Minibinder substitutions against an Asticcacaulis thioesterase domain-containing protein

The target was a thioesterase domain-containing protein from Asticcacaulis.

Target sequence: MNNRFDGTTFVTTLKVRDSECDAQGVVNNANYLVYMEYARHEFMEAQGVTFADLVRDQVFLMVSHMEIDFVNSLSGGQVFDVESTVSRKGAKAIFAQRIVRVSDKAVCIRAQVEVISKINGKLTRGEFFDRFMPK

Starting binder sequence: EEEEDEDDEELEEEPPRYFAQQMKIYMRLIERAEKQGDDERLEFLARMFATQLAQYLGMSPEEAKEEVEDAVRALRGQ

The two are predicted to dock like this:
Amino acid sequence: MNNRFDGTTFVTTLKVRDSECDAQGVVNNANYLVYMEYARHEFMEAQGVTFADLVRDQVFLMVSHMEIDFVNSLSGGQVFDVESTVSRKGAKAIFAQRIVRVSDKAVCIRAQVEVISKINGKLTRGEFFDRFMPK
Amino acid sequence: EEEEDEDDEELEEEPPRYFAQQMKIYMRLIERAEKQGDDERLEFLARMFATQLAQYLGMSPEEAKEEVEDAVRALRGQ
């Protein structure tokens, strides 16, 4: 697993598997959602927040909205980076994510992912997310 | 570009719309990985799906893992 973080942009590098492609040889669009979700989990773990911590503390993080532009396709065997940055918008965390093909630096996906938190069953004002904000 | 947008009519009021869509997506992707014999991808998808279940339904990690393993076994029994 290849992760790197420069303090602002977190990058997870993945490789397309043939099984992730449709009959045309390109990544099925649903897989892009999985890649981006994985990168968000990797980001949080790199910040010291494990899944076990979330469960122990009764913190539940849920995507409330997502906007996706499908710009270029990925094909089997291609290596790509999922770039993630995080900001706040009211009670939400906004993950701005891109998927970039490593070979030519082409942007394949641009996305905005809005995440809310519930703690002990109640929606919060997003204080949990302050721990992820750039300094 | 909106191939990923699903019809809202499939979503239930109590689970978030995103979660209901994600359940369908993970089950379809797992079924494809199983059919294609890609065990590494199947294992990856199972872990991701278990995380989704735990976060949206409040399951323990162990319970979520068991639920996904049961769902995978059900697919193989078909």
């Amino acid at each position: 697993m290849n992760n790197r973080f420069d303090g602002t942009t977190f990058v997870t590098t993945l490789k397309v598997r043939d099984s992730e492609c449709d009959a045309q040889g390109v990544v099925n669009n649903a897989n892009y959602l999985v890649y981006m979700e994985y990168a968000r989990h990797e980001f949080m773990e790199a910040q010291g927040v494990t899944f076990a911590d979330l469960v122990r503390d009764q913190v539940f993080l849920m995507v409330s909205h997502m906007e996706i532009d499908f710009v270029n396709s990925l094909s089997g065997g291609q290596v790509f980076d999922v770039e993630s940055t995080v900001s706040r918008k009211g009670a939400k965390a906004i993950f701005a994510q891109r998927i970039v093909r490593v070979s030519d630096k082409a942007v394949c996906i641009r996305a905005q992912v809005e995440v809310i938190s519930k703690i002990n069953g109640k929606l919060t004002r997003g204080e949990f997310f302050d721990r992820f904000m750039p300094k | 570009e909106e191939e990923e947008d699903e019809d809202d009519e499939e979503l239930e009021e109590e689970p978030p719309r995103y979660f209901a869509q994600q359940m369908k997506i993970y089950m379809r992707l797992i079924e494809r990985a199983e059919k294609q014999g890609d065990d590494e991808r199947l294992e990856f998808l199972a872990r991701m799906f278990a995380t989704q279940l735990a976060q949206y339904l409040g399951m323990s990690p162990e319970e979520a893992k068991e639920e996904v393993e049961d769902a995978v076994r059900a697919l193989r029994g078909q």

All complexes were modelled, and the binding outcomes drawn from them are predictions rather than measurements.

Step 1. The variant carrying E2→S and R32→M was predicted to bind the target better than the starting design. Binder position 2, in the N-terminal loop, made no lasting contact in either form. In helix 1, R32 had hydrogen-bonded to the backbone of target C21, whereas methionine only grazed target S19, C21 and N28. Elsewhere, binder E14 gained a salt bridge to target K118, binder L45 settled against target V34, and binder Q55 reached target F60. The benefit may have come from this wider adjustment, but neither substitution could be credited alone. The variant became the parent sequence.

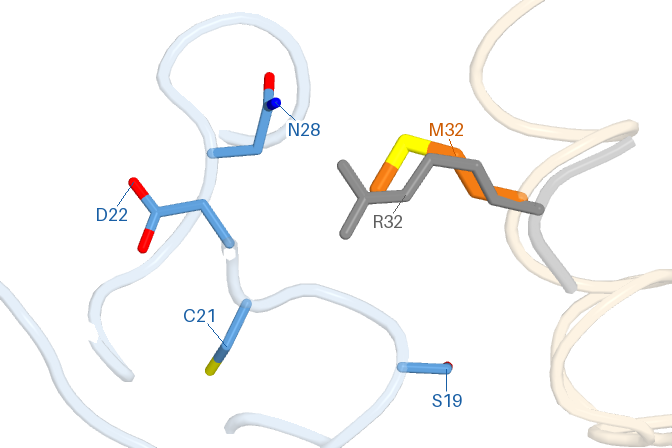
R32→M beside target S19, C21, D22 and N28, with the old side chain in gray, the new one in orange and target residues in blue. In every panel, a dashed line is a polar contact in that particular model; some don't hold up in repeat predictions, and the text doesn't count them.

Step 2. With F44→L and M48→G, predicted recognition of the target deteriorated sharply. Both positions lay in binder helix 2, where F44 had rested on target V34 and Y38, and M48 on target E37, Y38 and H41. The variant could not be placed reliably, so there were no new contacts to read. Glycine removes the whole side chain and also favors helices poorly, which made it the likelier culprit. Neither substitution was kept.

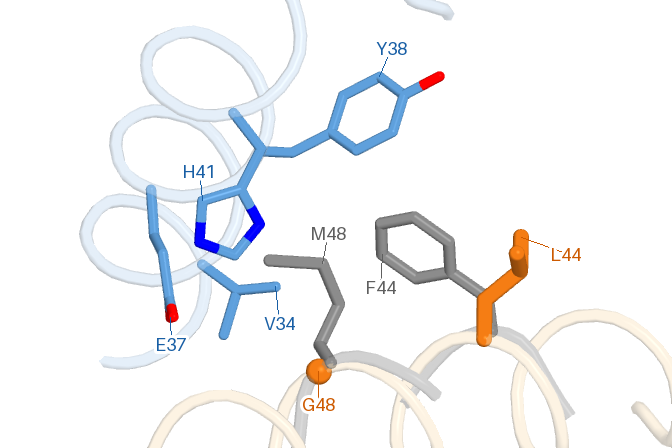
M48→G and F44→L, overlaid on the parent pose, with target V34, E37, Y38 and H41.

Step 3. After A54→V, the binder was expected to hold the target more tightly than the parent sequence did. Alanine and valine at this helix 2 position both lay against target F51, and the extra methyl groups plausibly covered that aromatic ring more fully. The gain came even though binder E14 lost its salt bridge to target K118 and binder P61 drew away from target F51. V54 was carried forward.

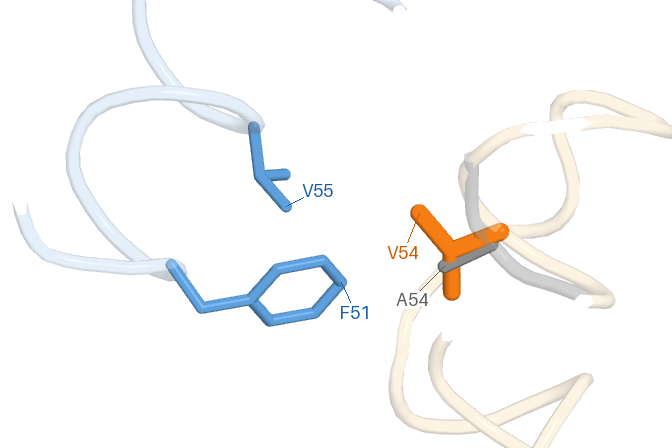
A54→V with target F51 and V55.

Step 4. Q52→K and Q55→E together were predicted to leave a far poorer binder than the parent sequence. In helix 2, K52 replaced the glutamine's hydrogen bond to target E37 with a salt bridge, which looked reasonable in itself. E55, however, brought a negative charge close to that same target glutamate. It still touched target F51, but lost Q55's contact with target F60 and its hydrogen bonds to the backbone of target V59 and L61. Repulsion and the loss of an amide donor offered a likely explanation, although K52 was not tested separately. Both glutamines stayed.

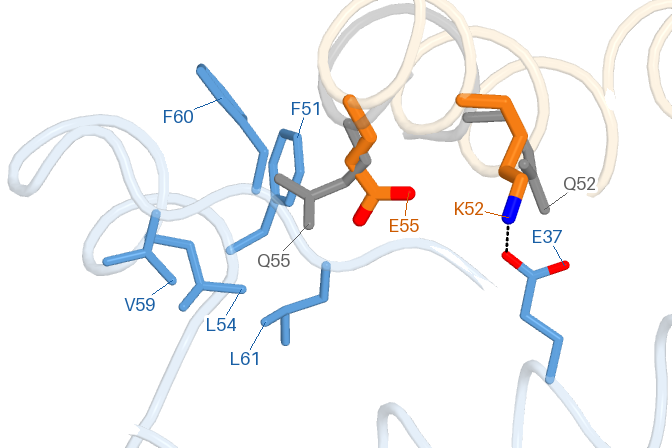
Q55→E and Q52→K with target E37, F51, L54, V59, F60 and L61.

Step 5. Introducing I25→V and Y26→W into helix 1 made the binder bind much worse in the prediction. I25 had sat against target A30, which the shorter valine scarcely reached. Tryptophan preserved the contact with target V34 but lost the tyrosine's hydrogen bond to target E37. Either the looser nonpolar fit or the missing hydroxyl could have been responsible, and the pair was dropped.

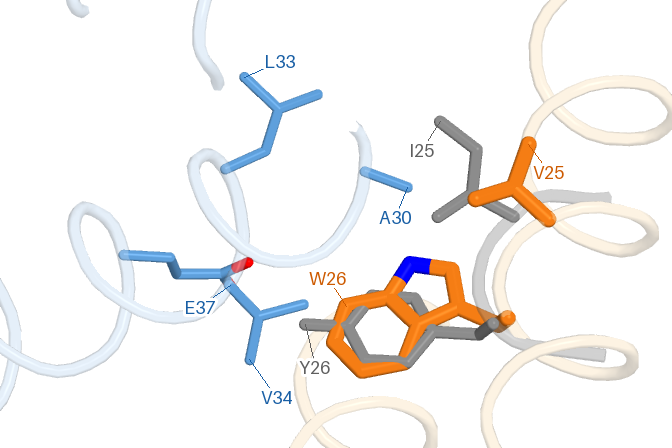
Y26→W and I25→V with target A30, L33, V34 and E37.

Step 6. The Y26→A, Y56→F variant was predicted to bind far worse, and its position on the target was uncertain. In the parent sequence, Y26 had engaged target V34 and E37, while Y56 in helix 2 had lain on target M62 and hydrogen-bonded to the backbone of target V63. Alanine removed both ring and hydroxyl, phenylalanine only the hydroxyl. Taken with step 5, this pointed toward Y26 without isolating it. The parent sequence kept both tyrosines.

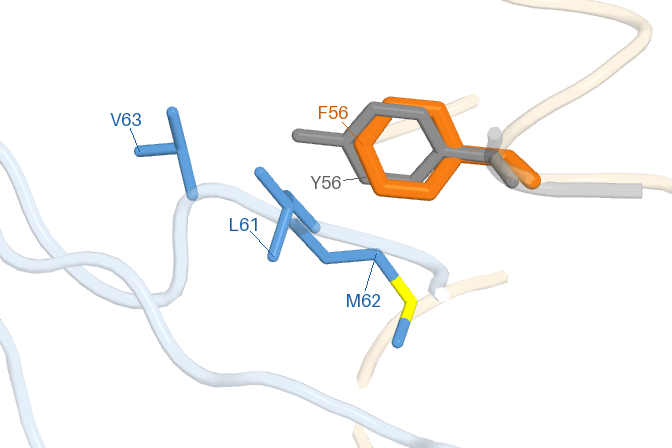
Y56→F, overlaid on the parent pose, with target L61, M62 and V63.

Step 7. When L29→H and F44→Y were made, modelled recognition fell steeply, and no dependable arrangement of the complex emerged. Binder L29, in helix 1, had fitted against target A30 and N31, and binder F44 against target V34 and Y38. Each substitution put a polar group where a hydrocarbon side chain had met the target. Burying such groups without partners is costly, which could account for the result, though their shares were unknown. Neither was retained.

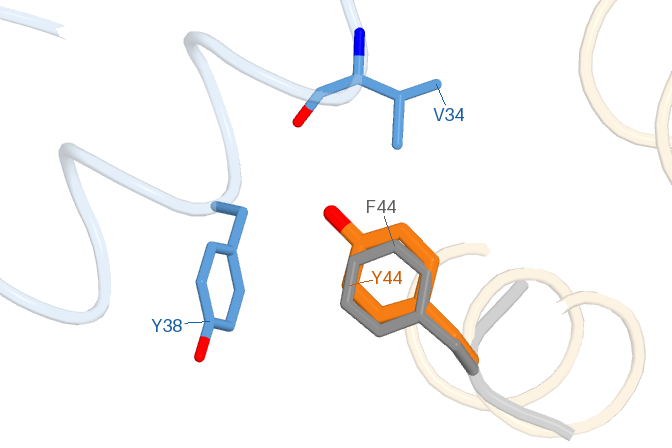
F44→Y, overlaid on the parent pose, with target V34 and Y38.

Step 8. After R28→E, the binder was computed to hold on about as tightly as the parent sequence. Neither side chain at this helix 1 position engaged the target consistently, which presumably explained why even a charge reversal mattered so little. R28 remained.

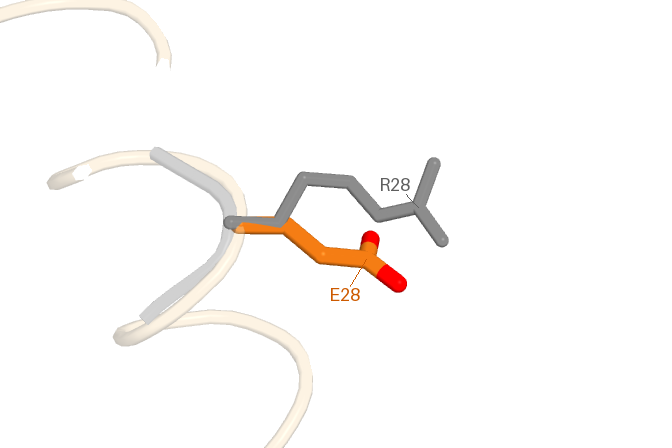
R28→E, with no target residue near enough to be drawn.

Step 9. Against the parent sequence, T51→I left predicted binding essentially unchanged. Binder T51, in helix 2, had touched target H41 and F51. Isoleucine kept only the contact with target F51, and binder M48 also lost touch with target H41. The added hydrophobic bulk brought no net benefit and was not adopted.

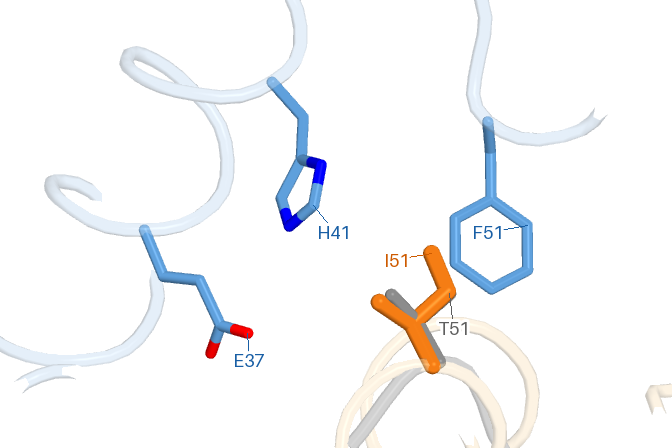
T51→I with target E37, H41 and F51.

Step 10. T51→S made the binder bind no differently, according to the prediction. Serine likewise stayed against target F51 and gave up target H41. Since a larger nonpolar residue and a smaller polar one had both been tolerated, this binder position seemed undemanding and its histidine contact dispensable. Threonine was left in place.

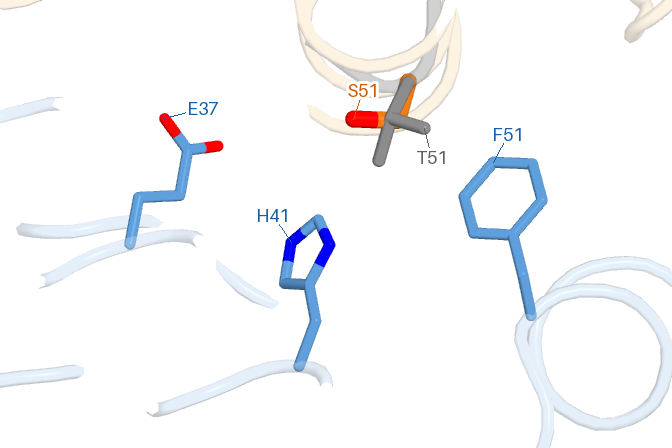
T51→S with target E37, H41 and F51.

Step 11. The M48→W variant was expected to bind much more weakly. Tryptophan touched the same target residues as methionine, E37, Y38 and H41, but binder F44 lost target V34 and binder Q55 lost target F60. The rigid indole may have propped helix 2 away from the surface, where the slender, flexible methionine could adapt to it. This was a single substitution, so the penalty belonged to position 48, and M48 was kept.

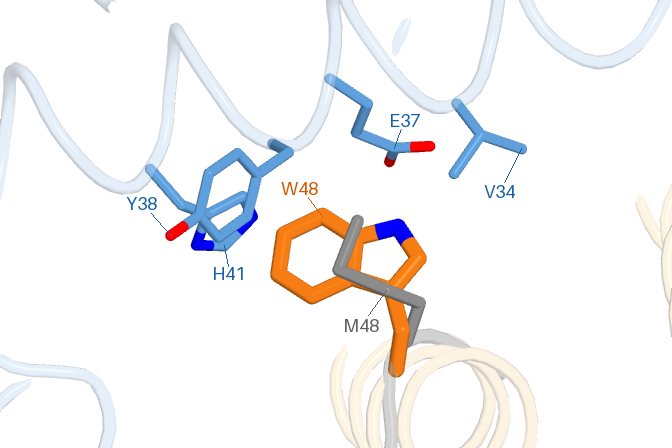
M48→W with target V34, E37, Y38 and H41.

Step 12. With P15→A, predicted recognition improved. The proline in binder helix 1 had rested on target S64, whereas alanine met target M62. Further toward the N-terminus, binder D8 gained contact with target L123 and a salt bridge to target R125, and binder L11 came against target K92. Proline lacks the backbone NH that a helix uses for hydrogen bonding, so replacing it may have let this stretch fold more regularly and lie along the target. A15 joined the parent sequence.

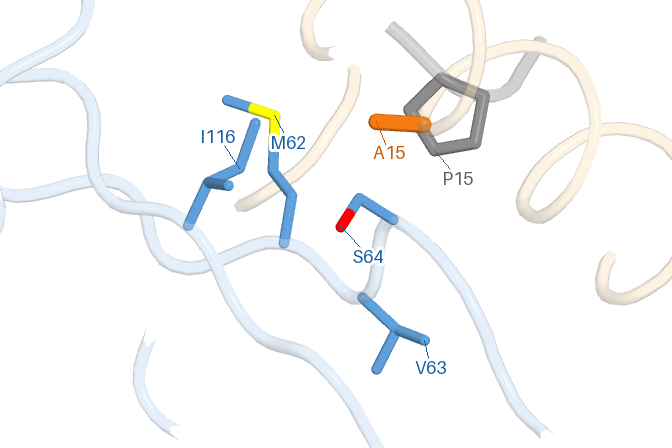
P15→A with target M62, V63, S64 and I116.

Step 13. After E14→K and F44→L, the modelled binder held the target more tightly than the parent sequence did. In helix 1, K14 touched target S64 just as the glutamate had, so its contacts revealed no advantage. L44 kept target Y38 but released target V34, which binder M48 picked up while leaving target H41. Better sharing of this nonpolar patch was one possible reason, but the two substitutions were not separated. Leucine's acceptance here also suggested that glycine had caused the loss in step 2, albeit in an earlier background. Both substitutions were carried forward.

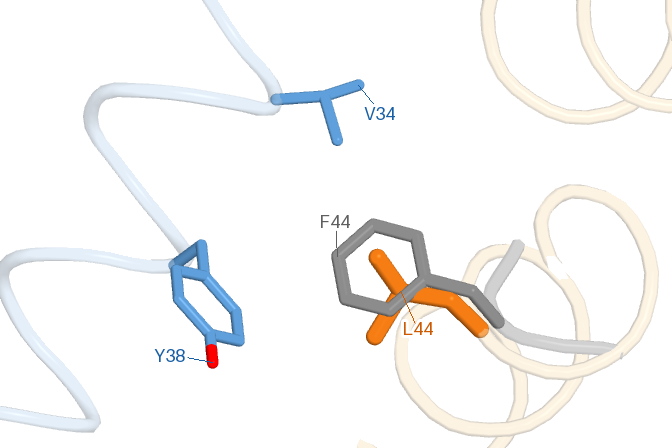
F44→L with target V34 and Y38.

Step 14. E1→S with Y56→N was predicted to give a binder about as good as the parent sequence. The binder's first residue had no persistent target contact before or after. N56 only brushed target M62 and lost the hydrogen bond to the backbone of target V63. Those tyrosine contacts therefore appeared less important than they looked, which strengthened the suspicion of Y26→A in step 6. The parent sequence stood.

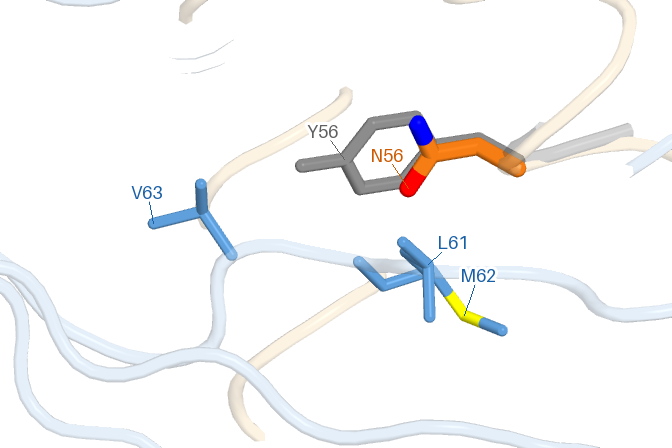
Y56→N with target L61, M62 and V63.

Step 15. A15→V and Q36→S made no appreciable difference to computed binding. Both lay in helix 1. V15 extended the alanine's contact with target M62 to target S64 and I116, and S36 stayed against target S19 as the glutamine had. Binder M32 gained target N28, while binder E12 lost target L123. The broader contact may have been offset by that loss or by valine's weaker preference for helices. Neither substitution was taken up.

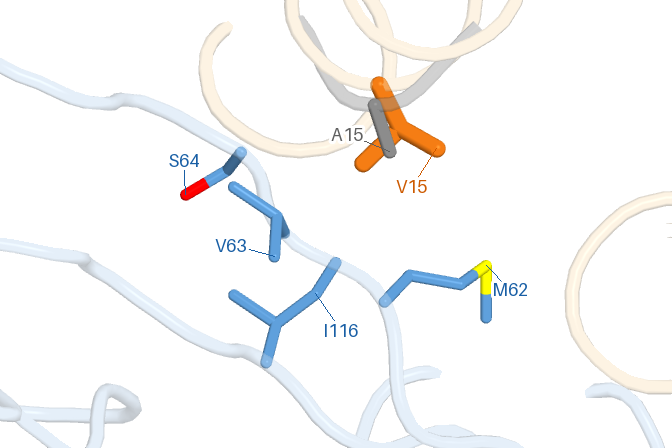
A15→V with target M62, V63, S64 and I116.

Step 16. The E40→K, Y56→F variant was predicted to bind worse. E40, in binder helix 2, had formed a salt bridge with target R17, whereas the like-charged lysine hardly touched it. F56 lay against target M62 and V63 without the backbone hydrogen bond. Because that bond had been lost at no evident cost in step 14, the broken salt bridge was the more probable cause. The variant was set aside.

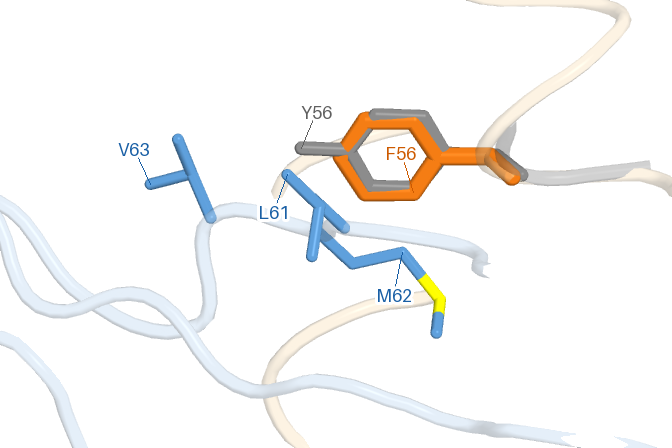
Y56→F with target L61, M62 and V63.

Step 17. With Q55→I and Y56→L, predicted recognition deteriorated severely, and the binder found no convincing position on the target. By this stage, binder Q55 had been lying against target F51 and F60 without its earlier backbone hydrogen bonds, while binder Y56 still engaged target M62 and V63. The earlier tolerance of N56 directed suspicion toward the branched isoleucine, which may have fitted poorly in the glutamine's place, though a penalty from leucine could not be excluded. Both substitutions were discarded.

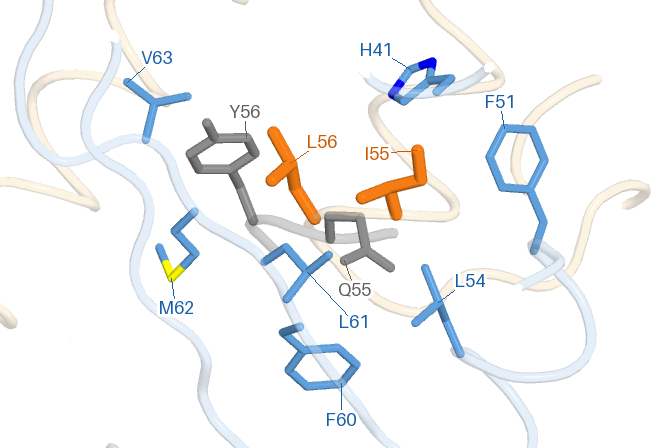
Q55→I and Y56→L with target H41, F51, L54, F60, L61, M62 and V63.

The best design overall was the one from step 13, carrying E2→S, E14→K, P15→A, R32→M, F44→L and A54→V. It was predicted to bind far better than the starting design, and its interface was modelled with confidence.

Final binder sequence: ESEEDEDDEELEEKAPRYFAQQMKIYMRLIEMAEKQGDDERLELLARMFATQLVQYLGMSPEEAKEEVEDAVRALRGQ

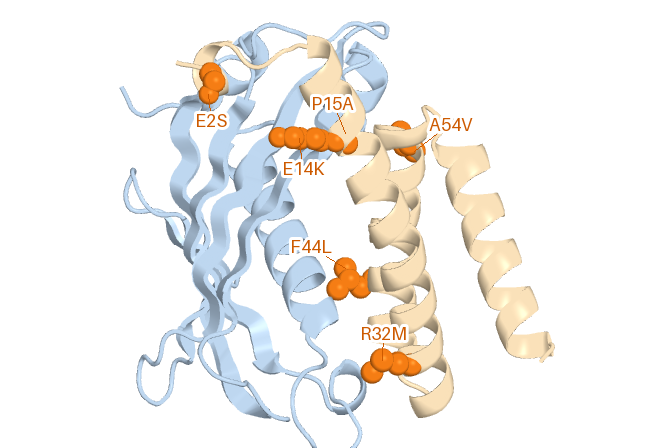
The whole final complex, with the target in pale blue, the binder in pale orange and side chains that differ from the start as orange spheres.

For this target, the predictions favored a closely fitted nonpolar core over target A30, V34 and Y38. The binder supplied it with L29, L44, L45 and a flexible M48, while binder Y26 combined a ring on target V34 with a hydrogen bond to target E37. Around target E37, F51 and F60, the preferred binder residues were neutral glutamines at 52 and 55 and a compact hydrophobic valine at 54. Alanine at binder position 15 suited the region near target M62 better than proline did, with valine apparently tolerated.

Complementary charges bordered this core. Binder D38 and E40 faced target R17, binder R41 faced target E20, and the binder's acidic N-terminal stretch met target K89, K92, K118 and R125. Of these pairings, only that of E40 was directly challenged in the final arrangement. Binder positions 28 and 51 were permissive, as position 56 was for asparagine.

The clearest thing to avoid was a bulky ring at binder position 48. Evidence from paired substitutions also argued against glycine there, replacing Y26 or Q55, shortening I25, adding polar groups at 29 or 44, and placing like charges beside target R17 or E37.